# Side-chain edits in a minibinder against a winged helix-turn-helix regulator

The starting design is a helical minibinder of 68 residues that sits against a winged helix-turn-helix transcriptional regulator from Actinomycetota, using its first and third helices and the loops that follow them. All structures and binding effects here are model predictions, and experiments might show otherwise.

Target sequence: MTSTTSAGMLSDERITAFGRLVEAHRRLNRIFDKSLRAEFGISSVWFEALLRLGRSPDHRMGITELGEQLVLTSGGATRLVDRLVEAGYLERTACPDDRRVQFAQLTEEGLDLIGRAVTHHLVDLEQHFASQISEDELRIMNDVLDRLRSCDSGA

Starting design: MTVNDINDAYLEAKSTNEREDFKKLFDMIDEVEAKAKAEGNKDDLKETADVRRWATALFRLLFLYLLQ

Co-folded model of the target and the binder:
């Protein structure tokens, strides 16, 4: 960059790229949320919770940890778990060593649901996301985004 | 209208990313806040403040970046 004016700073590529990241995510999330609701009756936030639990050892996680991973308040995490228990997808268990610690665990019905939802979601990802980019671009994007999401001194 | 209702609305807005859902959420937060103030309900006041803070940050990220 050999020179910059106020107009040039307003059009800075870094500003544009971050804005496009936000806009692309918002557009794609809207599509996936509508699709999950139509096919499974679950929201994208429910899907993400079930997915994270499905990836966890014994398909369970502390409710505080789940809320942190989903970027929810403690009240929001508790409410989300309440709703998923009411739907039959989760159950609560207490930690044997500390009865104040509550775990959320997938039921058999919840595990079946998330498996089917992931299968469907992969089709949505191909149609609306992966079809827009080359295999090389996806590989590069994965590498770049992994750096951005995990960039700290502990990595 | 309860704290459970505003948490449900927050989860909905977070899922949909729709401006209309955030408008509904902020209106509901205002209503629950007014009720909690009238009743002296400190727990509900704290919860409404927490939800408002997180919802506001998310709304600004989704809708106000690069549009101001």
């Amino acid at each position: 960059m050999t020179s910059t004016t106020s107009a040039g700073m307003l059009s800075d590529e870094r500003i544009t790229a971050f804005g496009r990241l936000v806009e692309a995510h918002r557009r794609l999330n809207r599509i996936f949320d509508k699709s999950l609701r139509a096919e499974f009756g679950i929201s994208s936030v429910w899907f993400e919770a079930l997915l994270r639990l499905g990836r966890s050892p014994d398909h369970r996680m502390g409710i505080t940890e789940l809320g942190e991973q989903l970027v929810l308040t403690s009240g929001g995490a508790t409410r989300l778990v309440d709703r998923l228990v009411e739907a039959g997808y989760l159950e609560r268990t207490a930690c044997p060593d500390d009865r104040r610690v509550q775990f959320a665990q997938l039921t058999e019905e919840g595990l079946d649901l998330i498996g089917r939802a992931v299968t469907h979601h992969l089709v949505d990802l191909e149609q609306h996301f992966a079809s827009q980019i080359s295999e090389d671009e996806l590989r590069i994007m994965n590498d770049v985004l992994d750096r951005l999401r995990s960039c700290d001194s502990g990595a | 209208m309860t704290v459970n209702d505003i948490n449900d609305a927050y989860l909905e807005a977070k899922s949909t990313n729709e401006r209309e859902d955030f408008k509904k959420l902020f209106d509901m937060i205002d209503e629950v806040e007014a009720k909690a103030k009238a009743e002296g309900n400190k727990d509900d006041l704290k919860e409404t403040a927490d939800v408002r803070r997180w919802a506001t940050a998310l709304f600004r990220l989704l809708f106000l970046y690069l549009l101001q």

On the binder's first helix, D8 forms salt bridges with target R79 and R83, and E12 forms one with target R37. Binder Y10, L11 and K14 gather around target L72, while binder S15 hydrogen-bonds to target N29, S43, S44 and V45. On the third helix, binder W54 rests on the target's V71–T73 loop, and L62 and F63 lie against target R26. The binder's tail brings Y65 and L66 to the target helix around G19.

## Trial 1: K23Q/W54T

K23Q/W54T outperforms the starting design in silico. Binder position 23, on the second helix, has no lasting contact with the target as either lysine or glutamine. On the third helix, the tryptophan that covers target V71, L72 and T73 gives way to a threonine that only grazes V71 and T73, while binder E18 gains packing against target R30. The reduced contact at position 54 does not readily explain the improvement, and neither edit can be credited alone. Both enter the running best.

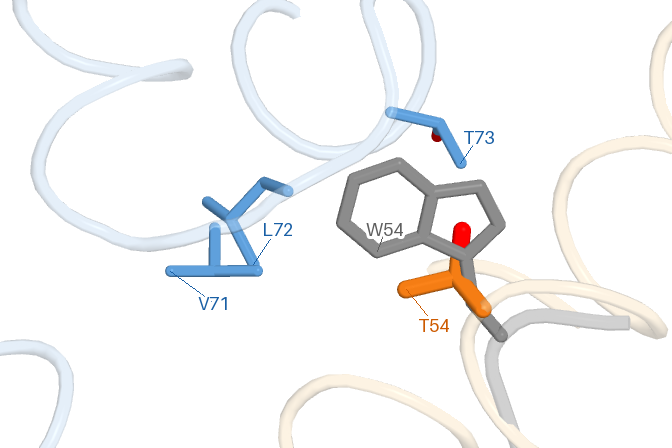
Binder edit W54T, with the old side chain in gray, the new one in orange, and target V71, L72 and T73 in blue. Dashes in these pictures mark polar contacts in a single prediction; the text goes by what most predictions agree on, which may be fewer bonds.

## Trial 2: E12F/E47L

E12F/E47L is expected to hurt binding severely. In the running best, binder E12 pairs with target R37, and binder E47, on the third helix, hydrogen-bonds to target T73. The variant cannot be placed reliably on the target, so its contacts are unknown. Hydrophobic side chains can make neither polar interaction, which may explain the decline, although the share of each edit is unclear. The pair is discarded.

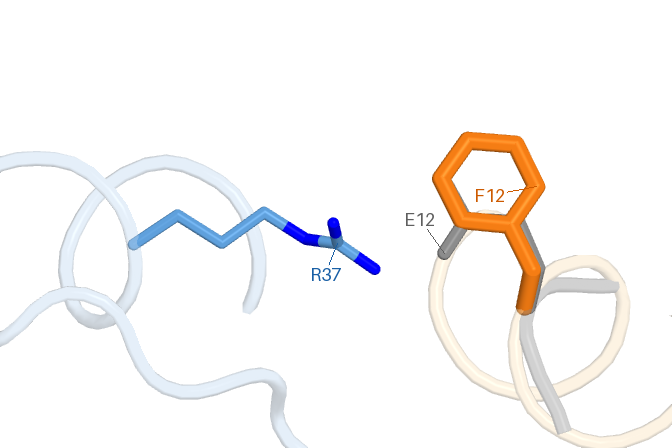
Binder edit E12F beside target R37, with the variant laid onto the earlier design's pose.

## Trial 3: V51D

V51D underperforms the running best in silico. Both valine and aspartate at this third-helix position only brush target T73. Binder N7 gains a hydrogen bond to the backbone of target G75, and binder T54 settles against target T73, yet these additions do not compensate. A plausible cost is that the carboxylate is partly shielded from water without gaining a charged partner. Valine stays.

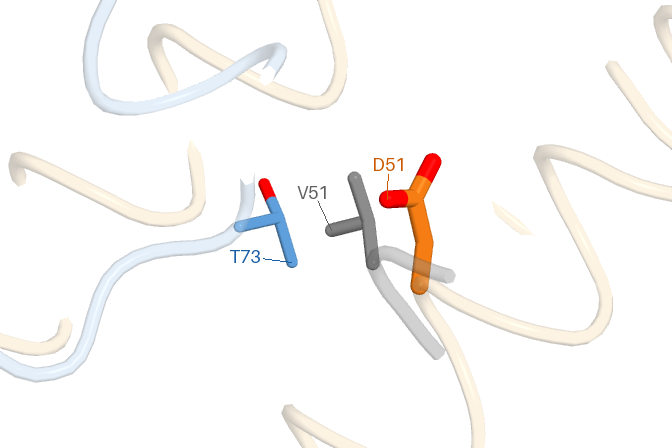
Binder edit V51D near target T73.

## Trial 4: T54Y

T54Y outperforms the running best by a wide margin in silico. Where threonine hardly reaches the target loop, tyrosine lies across V71, L72 and T73. In the tail, binder Y65 also gains contact with target I15, and binder L66 with target G19. The aromatic ring probably supplies a broad surface for the loop's nonpolar groups, while its hydroxyl can tolerate exposure to water. Y54 is carried forward.

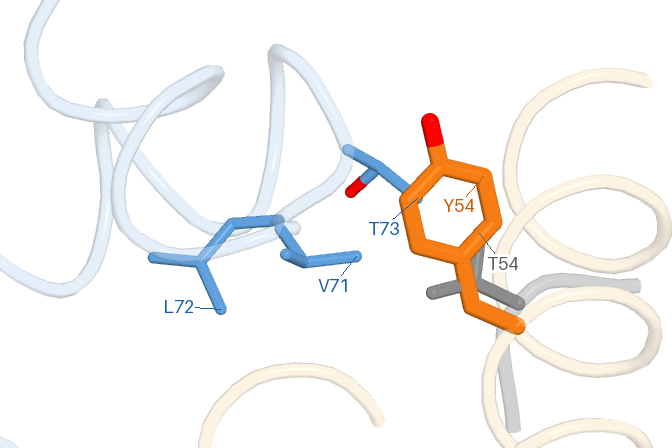
Binder edit T54Y with target V71, L72 and T73.

## Trial 5: Y54M

Y54M is expected to hurt binding. Methionine reaches the same target residues as tyrosine, V71, L72 and T73, so the contacts alone do not explain the difference. One inference is that a flat, rigid ring fits this loop better than a flexible chain, which must give up more freedom on binding. The running best keeps Y54.

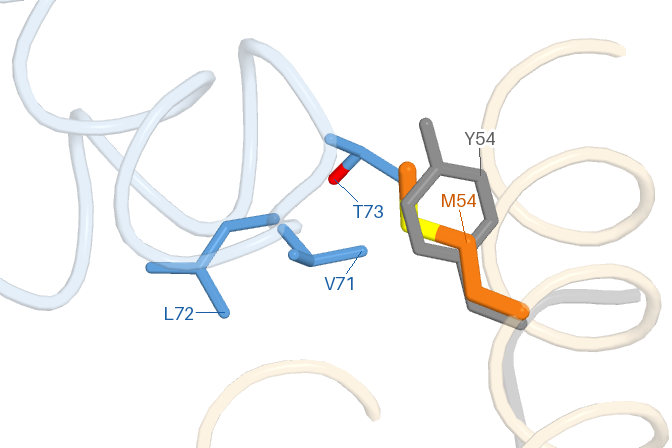
Binder edit Y54M with target V71, L72 and T73.

## Trial 6: Y65N

Y65N roughly matches the running best in silico. In the binder's tail, tyrosine rests on target I15, F18 and G19. Asparagine instead hydrogen-bonds to the backbone of target G19 and touches target V22, while binder L66 loses its contact with G19. The new interactions appear to offset the lost ones, and with no clear advantage the edit is not adopted.

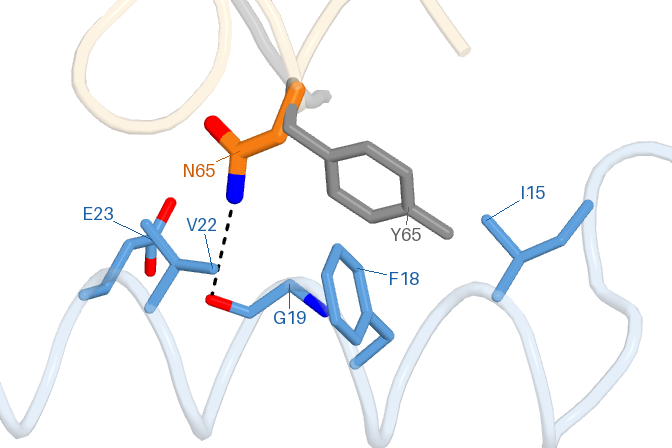
Binder edit Y65N alongside target I15, F18, G19, V22 and E23.

## Trial 7: Y10F

Y10F is expected to make little difference. Either ring on the binder's first helix lies against target L72, suggesting that the hydroxyl contributes little in this design. In the tail, binder L67 gains contact with target T16 as binder L66 loses contact with target G19. Tyrosine is retained.

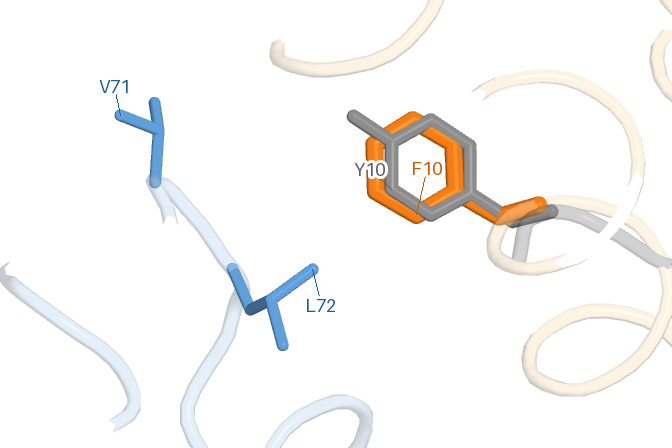
Binder edit Y10F beside target V71 and L72.

## Trial 8: Y10R

With Y10R, the design greatly underperforms in silico. Arginine still touches target L72 and adds a hydrogen bond to the backbone of target V71, while binder L61 gains contact with target V22. These gains do not account for the outcome. Since phenylalanine is tolerated, the likelier reading is that this nonpolar patch suits an aromatic ring much better than a flexible, charged side chain. The edit is dropped.

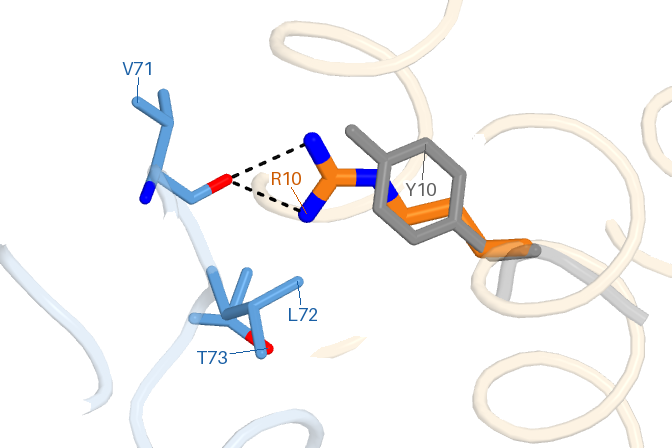
Binder edit Y10R beside target V71, L72 and T73.

## Trial 9: D8N/T16Q

D8N/T16Q is expected to hurt considerably. Before these first-helix edits, binder D8 forms salt bridges with target R79 and R83, whereas binder T16 only skims target N29, R30, D33 and R37. No dependable binding arrangement emerges for the variant. Asparagine keeps the size of aspartate but removes its charge, so weaker attraction to the arginines is a reasonable suspect, though the longer side chain at position 16 may also contribute. Neither edit is kept.

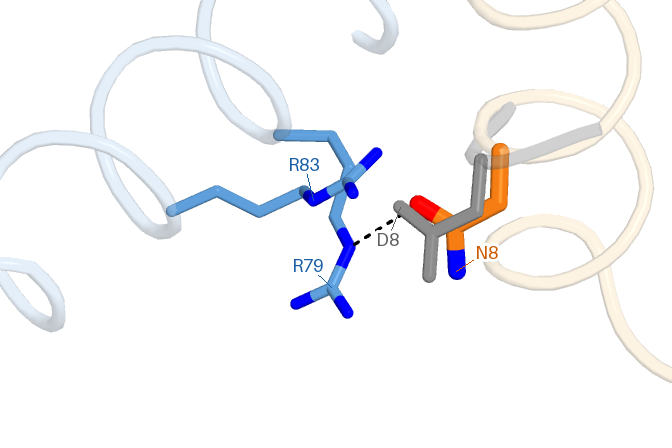
Binder edit D8N with target R79 and R83.

## Trial 10: K14V/S15N

In silico, K14V/S15N underperforms the running best by a large margin. Near the end of the first helix, binder K14 lies against target V45 and L72 and hydrogen-bonds to the backbone of target L70. Binder S15 bonds through its backbone to target N29 and S44, and also to target S43 and the backbone of V45.

The variant's position on the target is uncertain. Valine lacks the reach and amino group of lysine, and asparagine may be too large for the serine's site, so either edit could be responsible. K14 and S15 remain.

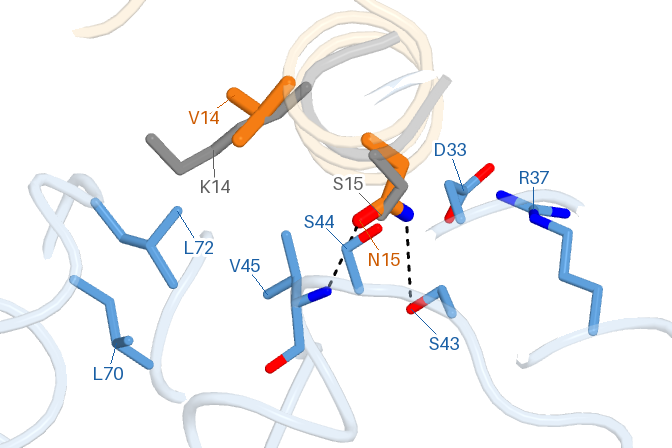
Binder edits K14V/S15N among target residues including S43, S44, V45, L70 and L72.

## Trial 11: Y65I/L66Y

Y65I/L66Y is expected to hurt. Binder position 65 shifts from target I15, F18 and G19 to F18 and V22, while binder position 66 leaves target G19 for I15 and F18. The tail thus still presents a tyrosine to the same helix, but neither residue now covers G19. Glycine lets a partner come close to the helix backbone, and losing that fit may matter. The original tail is retained.

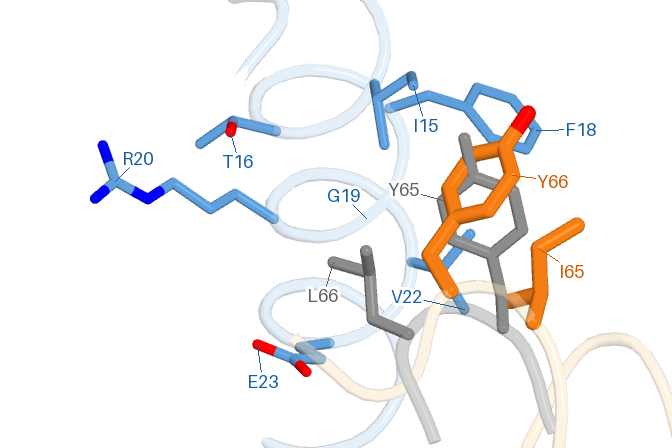
Binder edits Y65I/L66Y with target residues including I15, F18, G19 and V22.

## Trial 12: E12N/L61A

The E12N/L61A variant underperforms in silico. At binder position 12, the salt bridge to target R37 becomes a hydrogen bond from a neutral side chain. On the third helix, binder L61 rests on target F18, whereas alanine only grazes target V22. Binder S15 also loses its packing against target V45, and binder E47 its hydrogen bond to target T73. Lost charge pairing and lost hydrophobic surface are both plausible costs, and the pair is set aside.

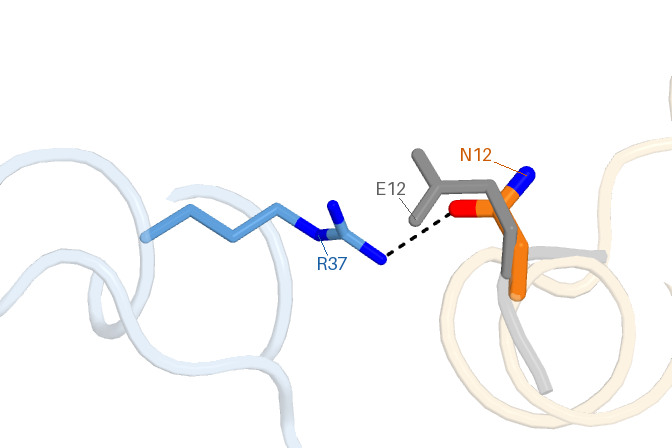
Binder edit E12N beside target R37.

## Trial 13: S15R/F63W

S15R/F63W is expected to hurt binding greatly. In the running best, binder S15 is closely engaged with target N29 and S43–V45, and binder F63 lies against target R26. The variant yields no trustworthy placement from which to read new contacts. Arginine could crowd the serine's site, as asparagine might, but neither substitution is tested alone, and the bulkier tryptophan may also interfere. The running best is unchanged.

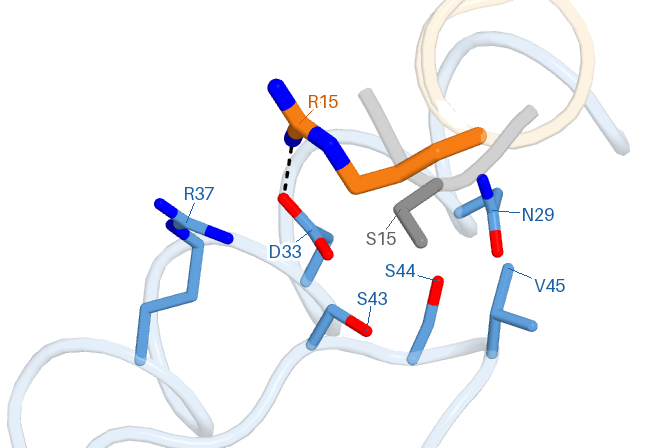
Binder edit S15R with target N29, D33, R37, S43, S44 and V45.

## Trial 14: N17Q/E47Q

N17Q/E47Q outperforms the running best in silico. In the loop after the first helix, binder N17 bonds through its backbone to target R30; the longer glutamine instead hydrogen-bonds to target H25 and rests on target N29. Binder position 47 gives up its hydrogen bond to target T73 and only brushes target G75.

Elsewhere, binder L11 gains contact with target R79, binder L66 meets target E23, and binder Y65 bonds to the backbone of target I15, while binder L62 loses its backbone bond to target R26. The added reach of Q17 is a possible explanation, but its effect cannot be separated from removing the charge at position 47. Both edits are carried forward.

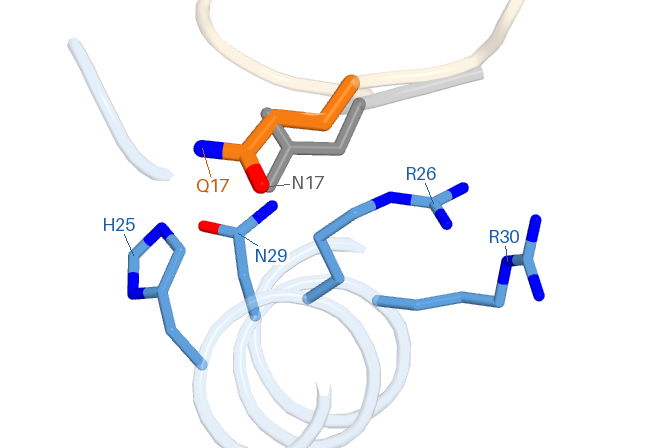
Binder edit N17Q with target H25, R26, N29 and R30.

## Trial 15: Y10Q/L11A

Y10Q/L11A sharply underperforms in silico. In the running best, binder Y10 lies against target L72 and T73 and hydrogen-bonds to the backbone of target V71, while binder L11 contacts target L72, R79 and L80. How the variant would sit is unresolved. Removing the ring and shortening the leucine together probably strips much of the nonpolar surface that the first helix offers to target L72. Both edits are discarded.

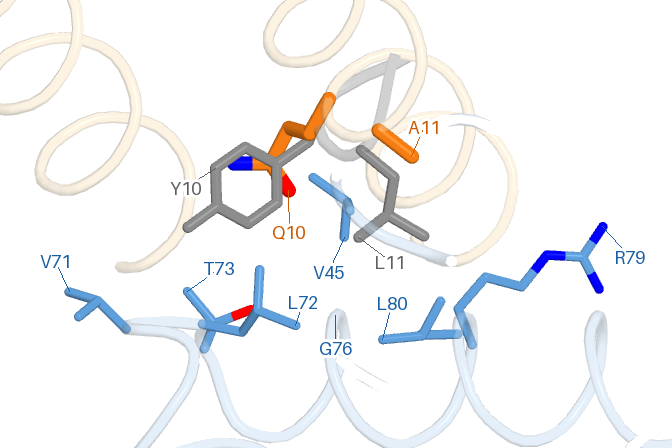
Binder edits Y10Q/L11A, laid onto the earlier design's pose, with target residues including V71, L72, T73, R79 and L80.

## Trial 16: L62D

L62D is expected to hurt. Leucine on the binder's third helix lies along target R26; aspartate bonds to it through the binder backbone but forms no salt bridge. Binder Q17 trades its bond to target H25 for a backbone bond to target R30, and binder L66 loses contact with target E23. This arginine seems to serve as a packing surface, so an opposite charge nearby need not help. Leucine stays.

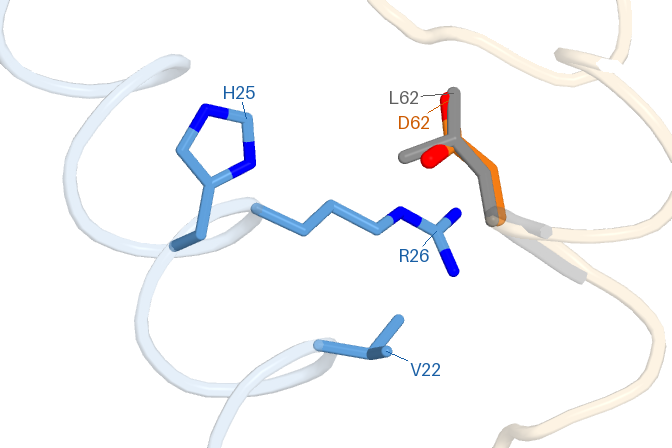
Binder edit L62D near target V22, H25 and R26.

## The design carrying N17Q/K23Q/E47Q/W54Y

The overall best design comes from trial 14 and combines the edits retained from trials 1, 4 and 14. It far outperforms the starting design in silico, and its interface is predicted with confidence.

Final design: MTVNDINDAYLEAKSTQEREDFQKLFDMIDEVEAKAKAEGNKDDLKQTADVRRYATALFRLLFLYLLQ

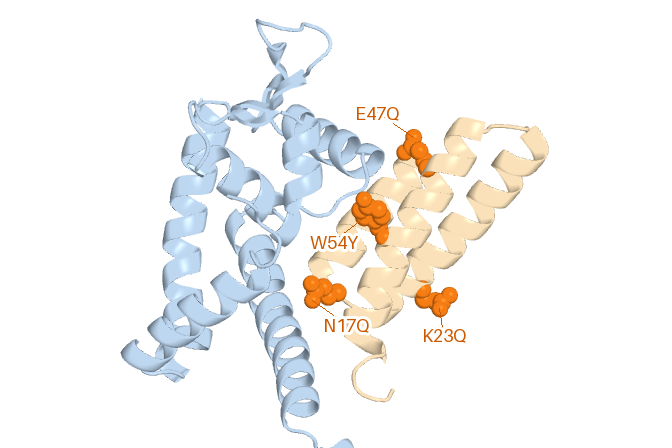
The whole final complex, with the target in pale blue, the binder in pale orange, and the side chains changed by N17Q/K23Q/E47Q/W54Y as orange spheres.

## What this target wants from a binder

The predictions favor aromatic and nonpolar cover for the target's V71–T73 loop. Tyrosine is preferred to threonine or methionine at binder position 54, and either tyrosine or phenylalanine suits position 10. Leucine at binder position 62 is preferred to aspartate against target R26. These preferences rest on single edits.

Paired edits suggest, less specifically, keeping binder L11 and K14 around target L72, acidic side chains at binder positions 8 and 12 opposite the target's arginines, a small serine at 15, and leucine at 61 against target F18. Glutamines at binder positions 17 and 47 are favored together. The tail allows some latitude, with asparagine at 65 doing about as well as tyrosine, although Y65I/L66Y is disfavored.

The predictions argue against arginine at binder position 10, aspartate at 51 or 62, and hydrophobic replacement of 12 and 47 together. Each of those charged substitutions comes with a new hydrogen bond somewhere in the interface and still fares worse, so such a bond appears to be poor compensation for putting charge where a nonpolar surface fits.